# Mutations at the interface of a minibinder against AF_1993

The target is AF_1993, an uncharacterized protein from Archaeoglobus fulgidus.

Target sequence: NYYYEANYDKELVAYDEGVFNDRVHFTSELLGPGTYRIIAGGTGIVEDIEIIDRSGNVVAKHEDTTNLLYGSSNSFVVRVNYAPPNPGEEYEATIEIYRYVEK

Starting minibinder, 93 residues: SKVRIVIKITADSWEEAYRLLEEILRFALELARKLGIRIRYFIKQEDGRFEIEIFVEAEDPEVAEEFAKRLEQLAREIADQMGVKVEITIEVE

Co-folded model of the target and the binder:
Amino acid sequence: NYYYEANYDKELVAYDEGVFNDRVHFTSELLGPGTYRIIAGGTGIVEDIEIIDRSGNVVAKHEDTTNLLYGSSNSFVVRVNYAPPNPGEEYEATIEIYRYVEK
Amino acid sequence: SKVRIVIKITADSWEEAYRLLEEILRFALELARKLGIRIRYFIKQEDGRFEIEIFVEAEDPEVAEEFAKRLEQLAREIADQMGVKVEITIEVE
């Protein structure tokens, strides 16, 4: 914690929010190499967080977390899949992505 | 060639666990750059333990295995120096 936090700042690189009543995706811009914190939230269901490589292939899929600490030596895209808590029910979906940068 | 490396870290304090994690990541990224390979990693805390999962994709399976071997060796050496327990699993695909 102290060693990591002392040497790095956290920069918000993506944020979005919306209100929906059906399944939706959030897809980030292409993110450069580095270490990222990905936080998906809202009042709906976060079904998964997908990591997509530059070629468009899904290289990882996380169904059990809404707060992911992920990194890569190459560029990638984050996609988050949301669903209503009940069919047709209105819900809020949010996404925050932070990059850790050297101070 | 694909290799998956899972390092589970158990320490008396989360500061020690985090310090080991950062040493491992710094080494892994430097080694990946030297070997010309790509890595991805996930970090999570589970039941009071820390876990890093590293995925290596390389054209040459010998390079991917060299990366995993050298990373395991470093992780065990630093963990021993710090008095921190590690459990390391390497899966080759």
């Amino acid at each position: 914690n102290y060693y990591y936090e002392a040497n790095y700042d956290k920069e918000l690189v993506a944020y979005d929010e919306g209100v929906f009543n059906d399944r939706v995706h959030f897809t980030s811009e292409l993110l450069g190499p580095g270490t990222y914190r990905i936080i998906a939230g809202g009042t709906g269901i976060v079904e998964d967080i997908e990591i997509i490589d530059r070629s468009g292939n899904v290289v990882a899929k996380h169904e059990d977390t809404t707060n992911l600490l992920y990194g890569s030596s190459n560029s990638f895209v984050v996609r988050v899949n949301y669903a209503p808590p009940n069919p047709g029910e209105e819900y809020e979906a949010t996404i925050e992505i932070y990059r850790y940068v050297e101070k | 060639s694909k290799v998956r490396i899972v390092i589970k870290i158990t320490a008396d304090s989360w500061e020690e666990a985090y310090r080991l994690l950062e040493e491992i990541l710094r080494f892994a990224l430097e080694l990946a750059r030297k070997l010309g390979i790509r890595i991805r990693y996930f970090i999570k805390q589970e039941d009071g333990r820390f876990e890093i999962e590293i995925f290596v994709e390389a054209e040459d399976p010998e390079v991917a295995e060299e990366f995993a071997k050298r990373l395991e060796q470093l992780a065990r050496e630093i963990a021993d120096q710090m008095g921190v327990k590690v459990e390391i699993t390497i899966e080759v695909e």

The site centres on a strand of the target. The binder's second strand pairs with it, Ile39, Tyr41 and Ile43 making backbone hydrogen bonds to target Ser73, Gly71 and Leu69, respectively. Side chains reach from this pairing to target Thr35, Val59 and His62, while the binder's first helix meets the target's N-terminal helix at Tyr4. All structures and outcomes here are computed predictions, untested by experiment.

Each candidate is compared with its parent, the best design up to that point. Residues belong to the binder unless marked as the target's.

## Q45L

Gln45, on the second strand, has no steady contact with the target. Q45L leaves the predicted stability of the complex about the same, and Gln45 stays. The leucine does reach target Tyr4 and Leu69, but Arg40 loses a hydrogen bond to the backbone of target Val59 and Phe42 leaves target Leu68, so gains and losses may cancel.

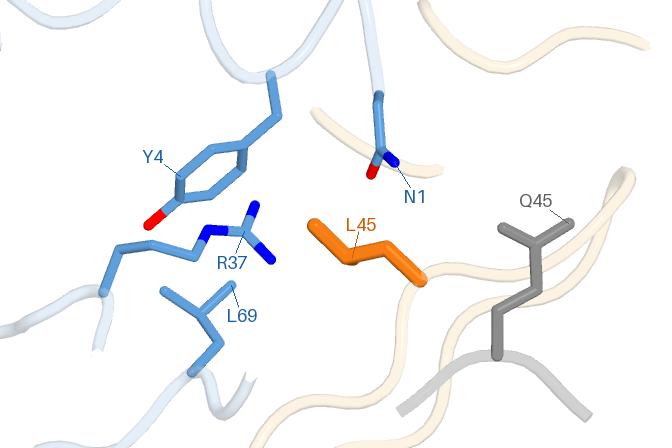
Q45L near target Tyr4 and Leu69, with the old side chain gray, the new one orange and target residues blue. In every panel, a dashed line is a polar contact in that particular model; the text goes by what most predictions agree on, which may be fewer bonds.

## F42L

Phe42, midway along the pairing strand, lies against target Ala60, His62, Leu68 and Tyr70. Modelled against the target, F42L gains affinity and becomes the parent. Leucine keeps only target His62 and Leu68, and Arg40 loses its hydrogen bond to target Val59. The contacts alone do not explain the gain; perhaps an aliphatic chain fits here more easily than a ring.

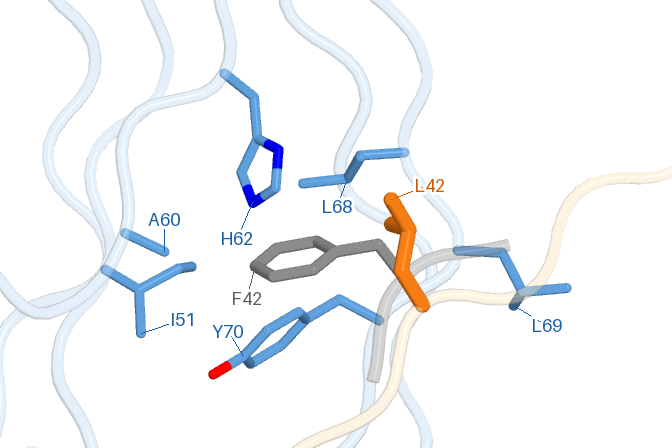
F42L with target Ala60, His62, Leu68 and Tyr70.

## Y18V

Tyr18, on the first helix, rests on target Tyr3 and Tyr4. With valine, predicted affinity is about level, and the parent stands. Val18 retains target Tyr3, while Trp14 and Leu21 pick up contacts at the target's N-terminus, which may compensate for the missing ring.

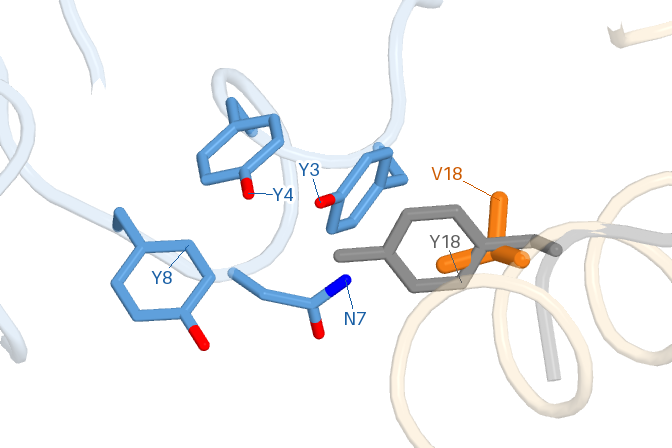
Y18V with target Tyr3, Tyr4, Asn7 and Tyr8.

## R38F

Arg38 sits early in the pairing strand, against Asn74 in a target loop. R38F is predicted to stabilize the complex and is carried forward with Leu42. Phenylalanine touches the same asparagine, so no new partner accounts for the improvement. A flat ring may cover the amide better than a flexible, charged chain does.

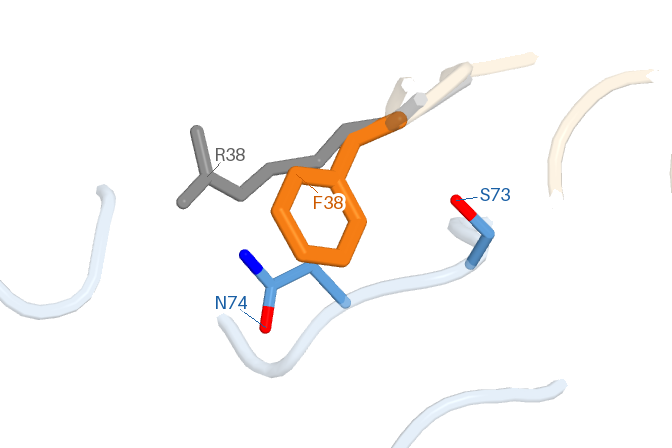
R38F beside target Ser73 and Asn74.

## L42H

In this parent, Leu42 touches only target Leu68. The histidine candidate shows a loss in computed affinity and is set aside. His42 contacts both His62 and Leu68 of the target, so it is not short of neighbours. Partly burying a polar ring probably costs more than that packing returns.

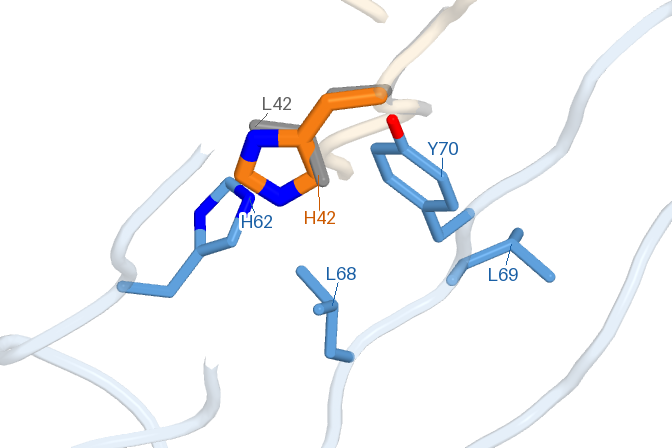
L42H with target His62, Leu68 and Tyr70.

## W14P

Trp14, early in the first helix, leans on target Tyr3. The prediction for W14P is near parity, so tryptophan remains. Proline still touches that tyrosine, and Arg26 gains a salt bridge to target Glu102, although Glu22 comes close to the same negative charge. Helices often accept proline in their first turn, which may explain the tolerance.

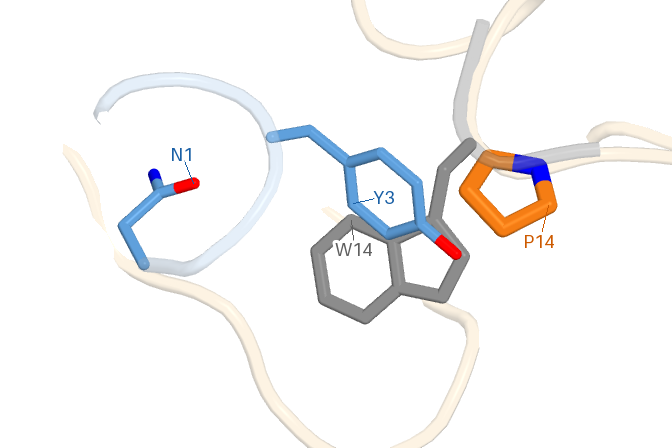
W14P with target Asn1 and Tyr3.

## L42Q

Glutamine now replaces Leu42 and its nonpolar contact with target Leu68. In the model, this greatly destabilizes the complex, and leucine is retained. Gln42 hydrogen-bonds to target His62 but gives up target Leu68, and Tyr41 no longer packs against target Thr35. A neutral hydrogen bond, made in competition with water, seems a poor exchange for that packing.

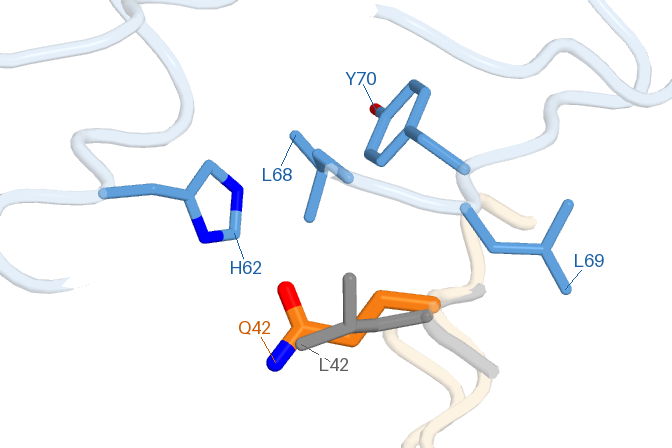
L42Q with target His62, Leu68 and Tyr70.

## W14R

This mutation puts a positive charge where Trp14 meets target Tyr3. The candidate suffers a large loss in predicted affinity and is dropped. Arg14 instead lies against target Tyr2 and hydrogen-bonds to it. Along the strand, Ile43 loses its backbone bond to target Leu69, while Arg40 and Leu42 lose their packing on target Val59 and Leu68. Since proline is tolerated here, the disturbed pairing is a likelier cause than removal of the indole.

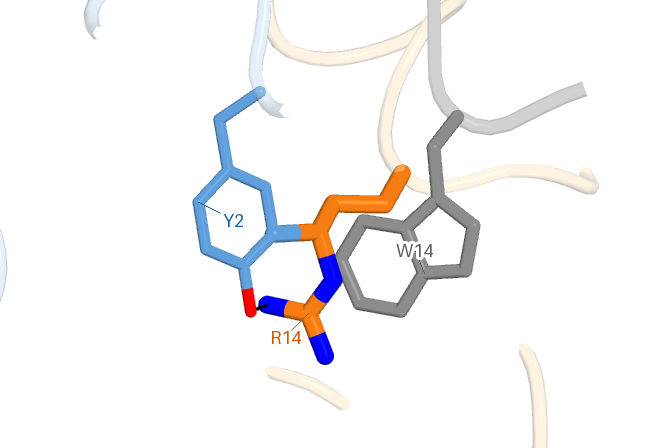
W14R beside target Tyr2, with the old binder superimposed on the new pose.

## L42R

Leu42, still against target Leu68, is changed to arginine. Predicted affinity rises, and Arg42 joins Phe38 in the parent. The arginine runs along target His62, Leu68 and Tyr70 and forms a salt bridge with target Asp64; Arg40 also gains a hydrogen bond to target Tyr70. Its methylenes probably stand in for leucine while its tip finds an opposite charge, a combination that neither histidine nor glutamine achieves.

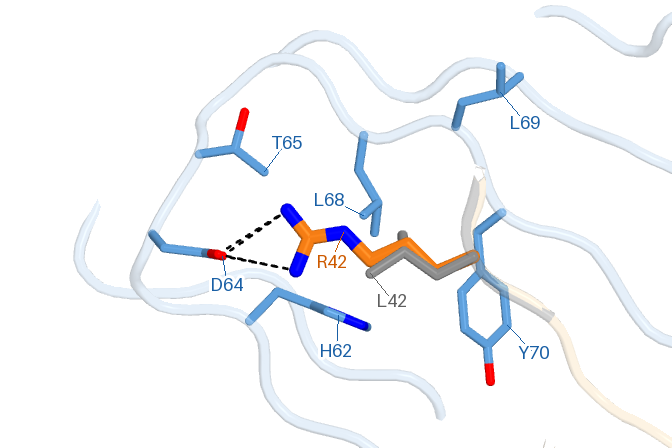
L42R with target His62, Asp64, Leu68 and Tyr70.

## Y18L

Tyr18 now contacts target Tyr4, Asn7 and Tyr8. Y18L leaves the modelled complex about as stable as before and is not adopted. Leucine keeps target Tyr4 and Asn7 but not Tyr8. Together with valine, this suggests that the position accepts nonpolar side chains of several sizes.

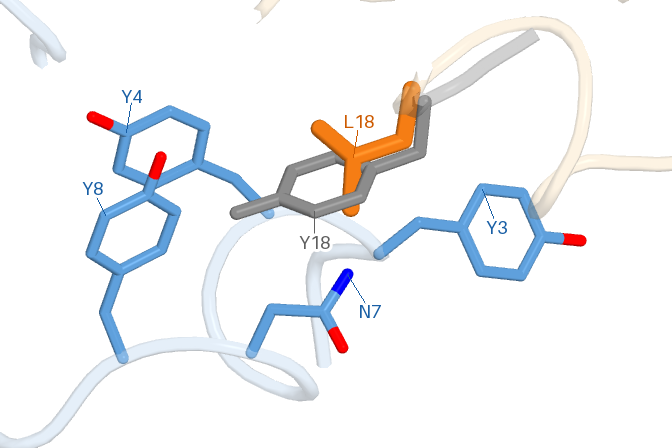
Y18L with target Tyr3, Tyr4, Asn7 and Tyr8.

## F38L

Phe38, lying on target Asn74, is exchanged for leucine. Computed affinity falls sharply, so phenylalanine stays. Leu38 still touches the asparagine, but the binder shifts: Tyr18 loses target Tyr4 and Asn7, and Trp14 moves from target Tyr3 to target Tyr4, Glu5 and Arg37. Hydrophobicity alone appears insufficient at position 38, where the ring may help to hold the pose.

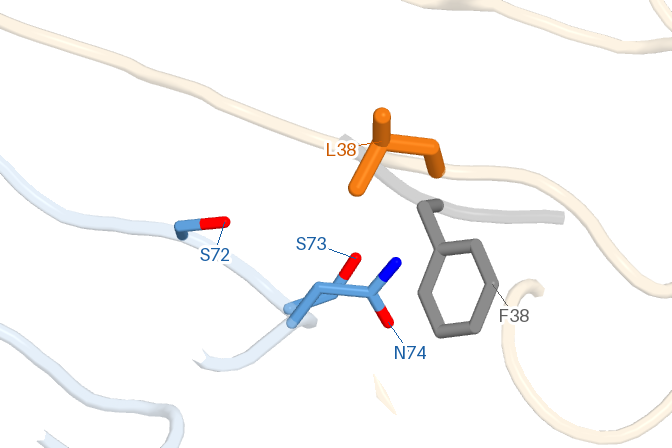
F38L with target Ser72, Ser73 and Asn74.

## Y18F

This mutation removes only the hydroxyl from Tyr18, which sits against target Tyr4, Asn7 and Tyr8. The prediction is a slight gain in affinity, and Phe18 is carried forward. The ring now contacts target Tyr3 and Asn7. It may settle a little better against the target helix without the hydroxyl, though the contacts give no clear reason.

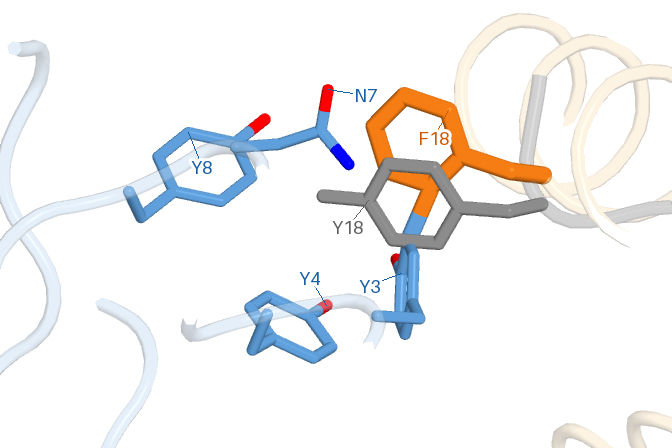
Y18F with target Tyr3, Tyr4, Asn7 and Tyr8.

## R42V

In the parent, Arg42 touches target His62 and Leu68 and pairs with target Asp64. By the model, R42V probably destabilizes the complex, and arginine is kept. Valine reaches only target Tyr70. The salt bridges to target Asp64 from both position 42 and Lys44 disappear, as does the hydrogen bond from Arg40 to target Tyr70. A short, uncharged side chain seems unable to span this patch.

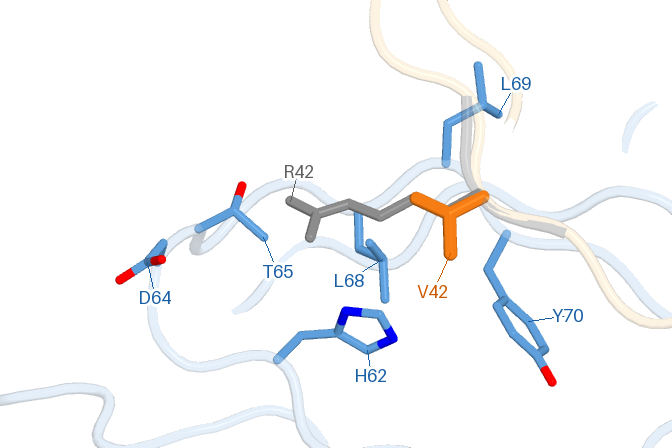
R42V with target His62, Asp64, Leu68 and Tyr70.

## F38K

Lysine takes the place of Phe38 against target Asn74. The candidate loses predicted affinity, and the parent stands. Lys38 keeps the contact, but farther along the strand Lys44 loses its salt bridge to target Asp64 and Gln45 its hydrogen bond to the backbone of target Asn1. Every residue tried at 38 touches the same asparagine, so the shape of that contact probably matters more than its presence.

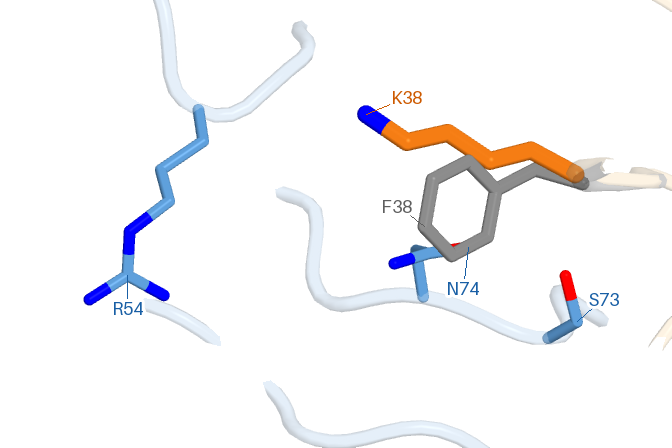
F38K with target Arg54, Ser73 and Asn74.

## The design with Y18F, R38F and F42R

The best design carries Y18F, R38F and F42R, the last reached by way of leucine. It is predicted to bind far better than the start, and its interface is modelled with confidence.

Final sequence: SKVRIVIKITADSWEEAFRLLEEILRFALELARKLGIFIRYRIKQEDGRFEIEIFVEAEDPEVAEEFAKRLEQLAREIADQMGVKVEITIEVE

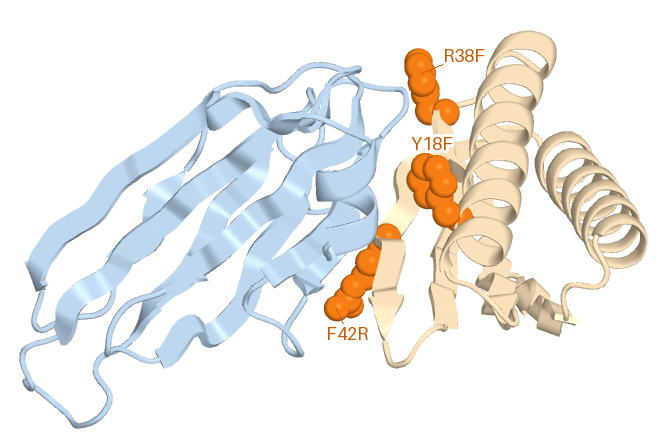
The final complex, target pale blue and binder pale orange, with Phe18, Phe38 and Arg42 as orange spheres.

## What this target wants

The predictions favor a binder built around an intact strand pairing, with Ile39, Tyr41 and Ile43 bonded to the backbone of target Ser73, Gly71 and Leu69. Tyr41 adds a hydrogen bond to target Thr35, Arg40 one to target Tyr70, and Lys44 a salt bridge to target Asp64, although none of these positions is varied here.

The clearest side-chain preferences lie on that strand. Position 38 favors an aromatic ring against target Asn74, with phenylalanine ahead of arginine, lysine and leucine. Position 42 favors arginine, which can both pack against target Leu68 and reach target Asp64. Leucine is a lesser alternative there, while phenylalanine, histidine, especially glutamine and probably valine are best avoided.

The helix is more forgiving in these models. Position 18 accepts several hydrophobic residues, with a slight preference for phenylalanine, and position 14 takes tryptophan or proline but fares badly with arginine. An added contact, such as leucine makes at 45, need not raise predicted affinity, and contacts gained at the expense of the strand pairing or its packing are not favored.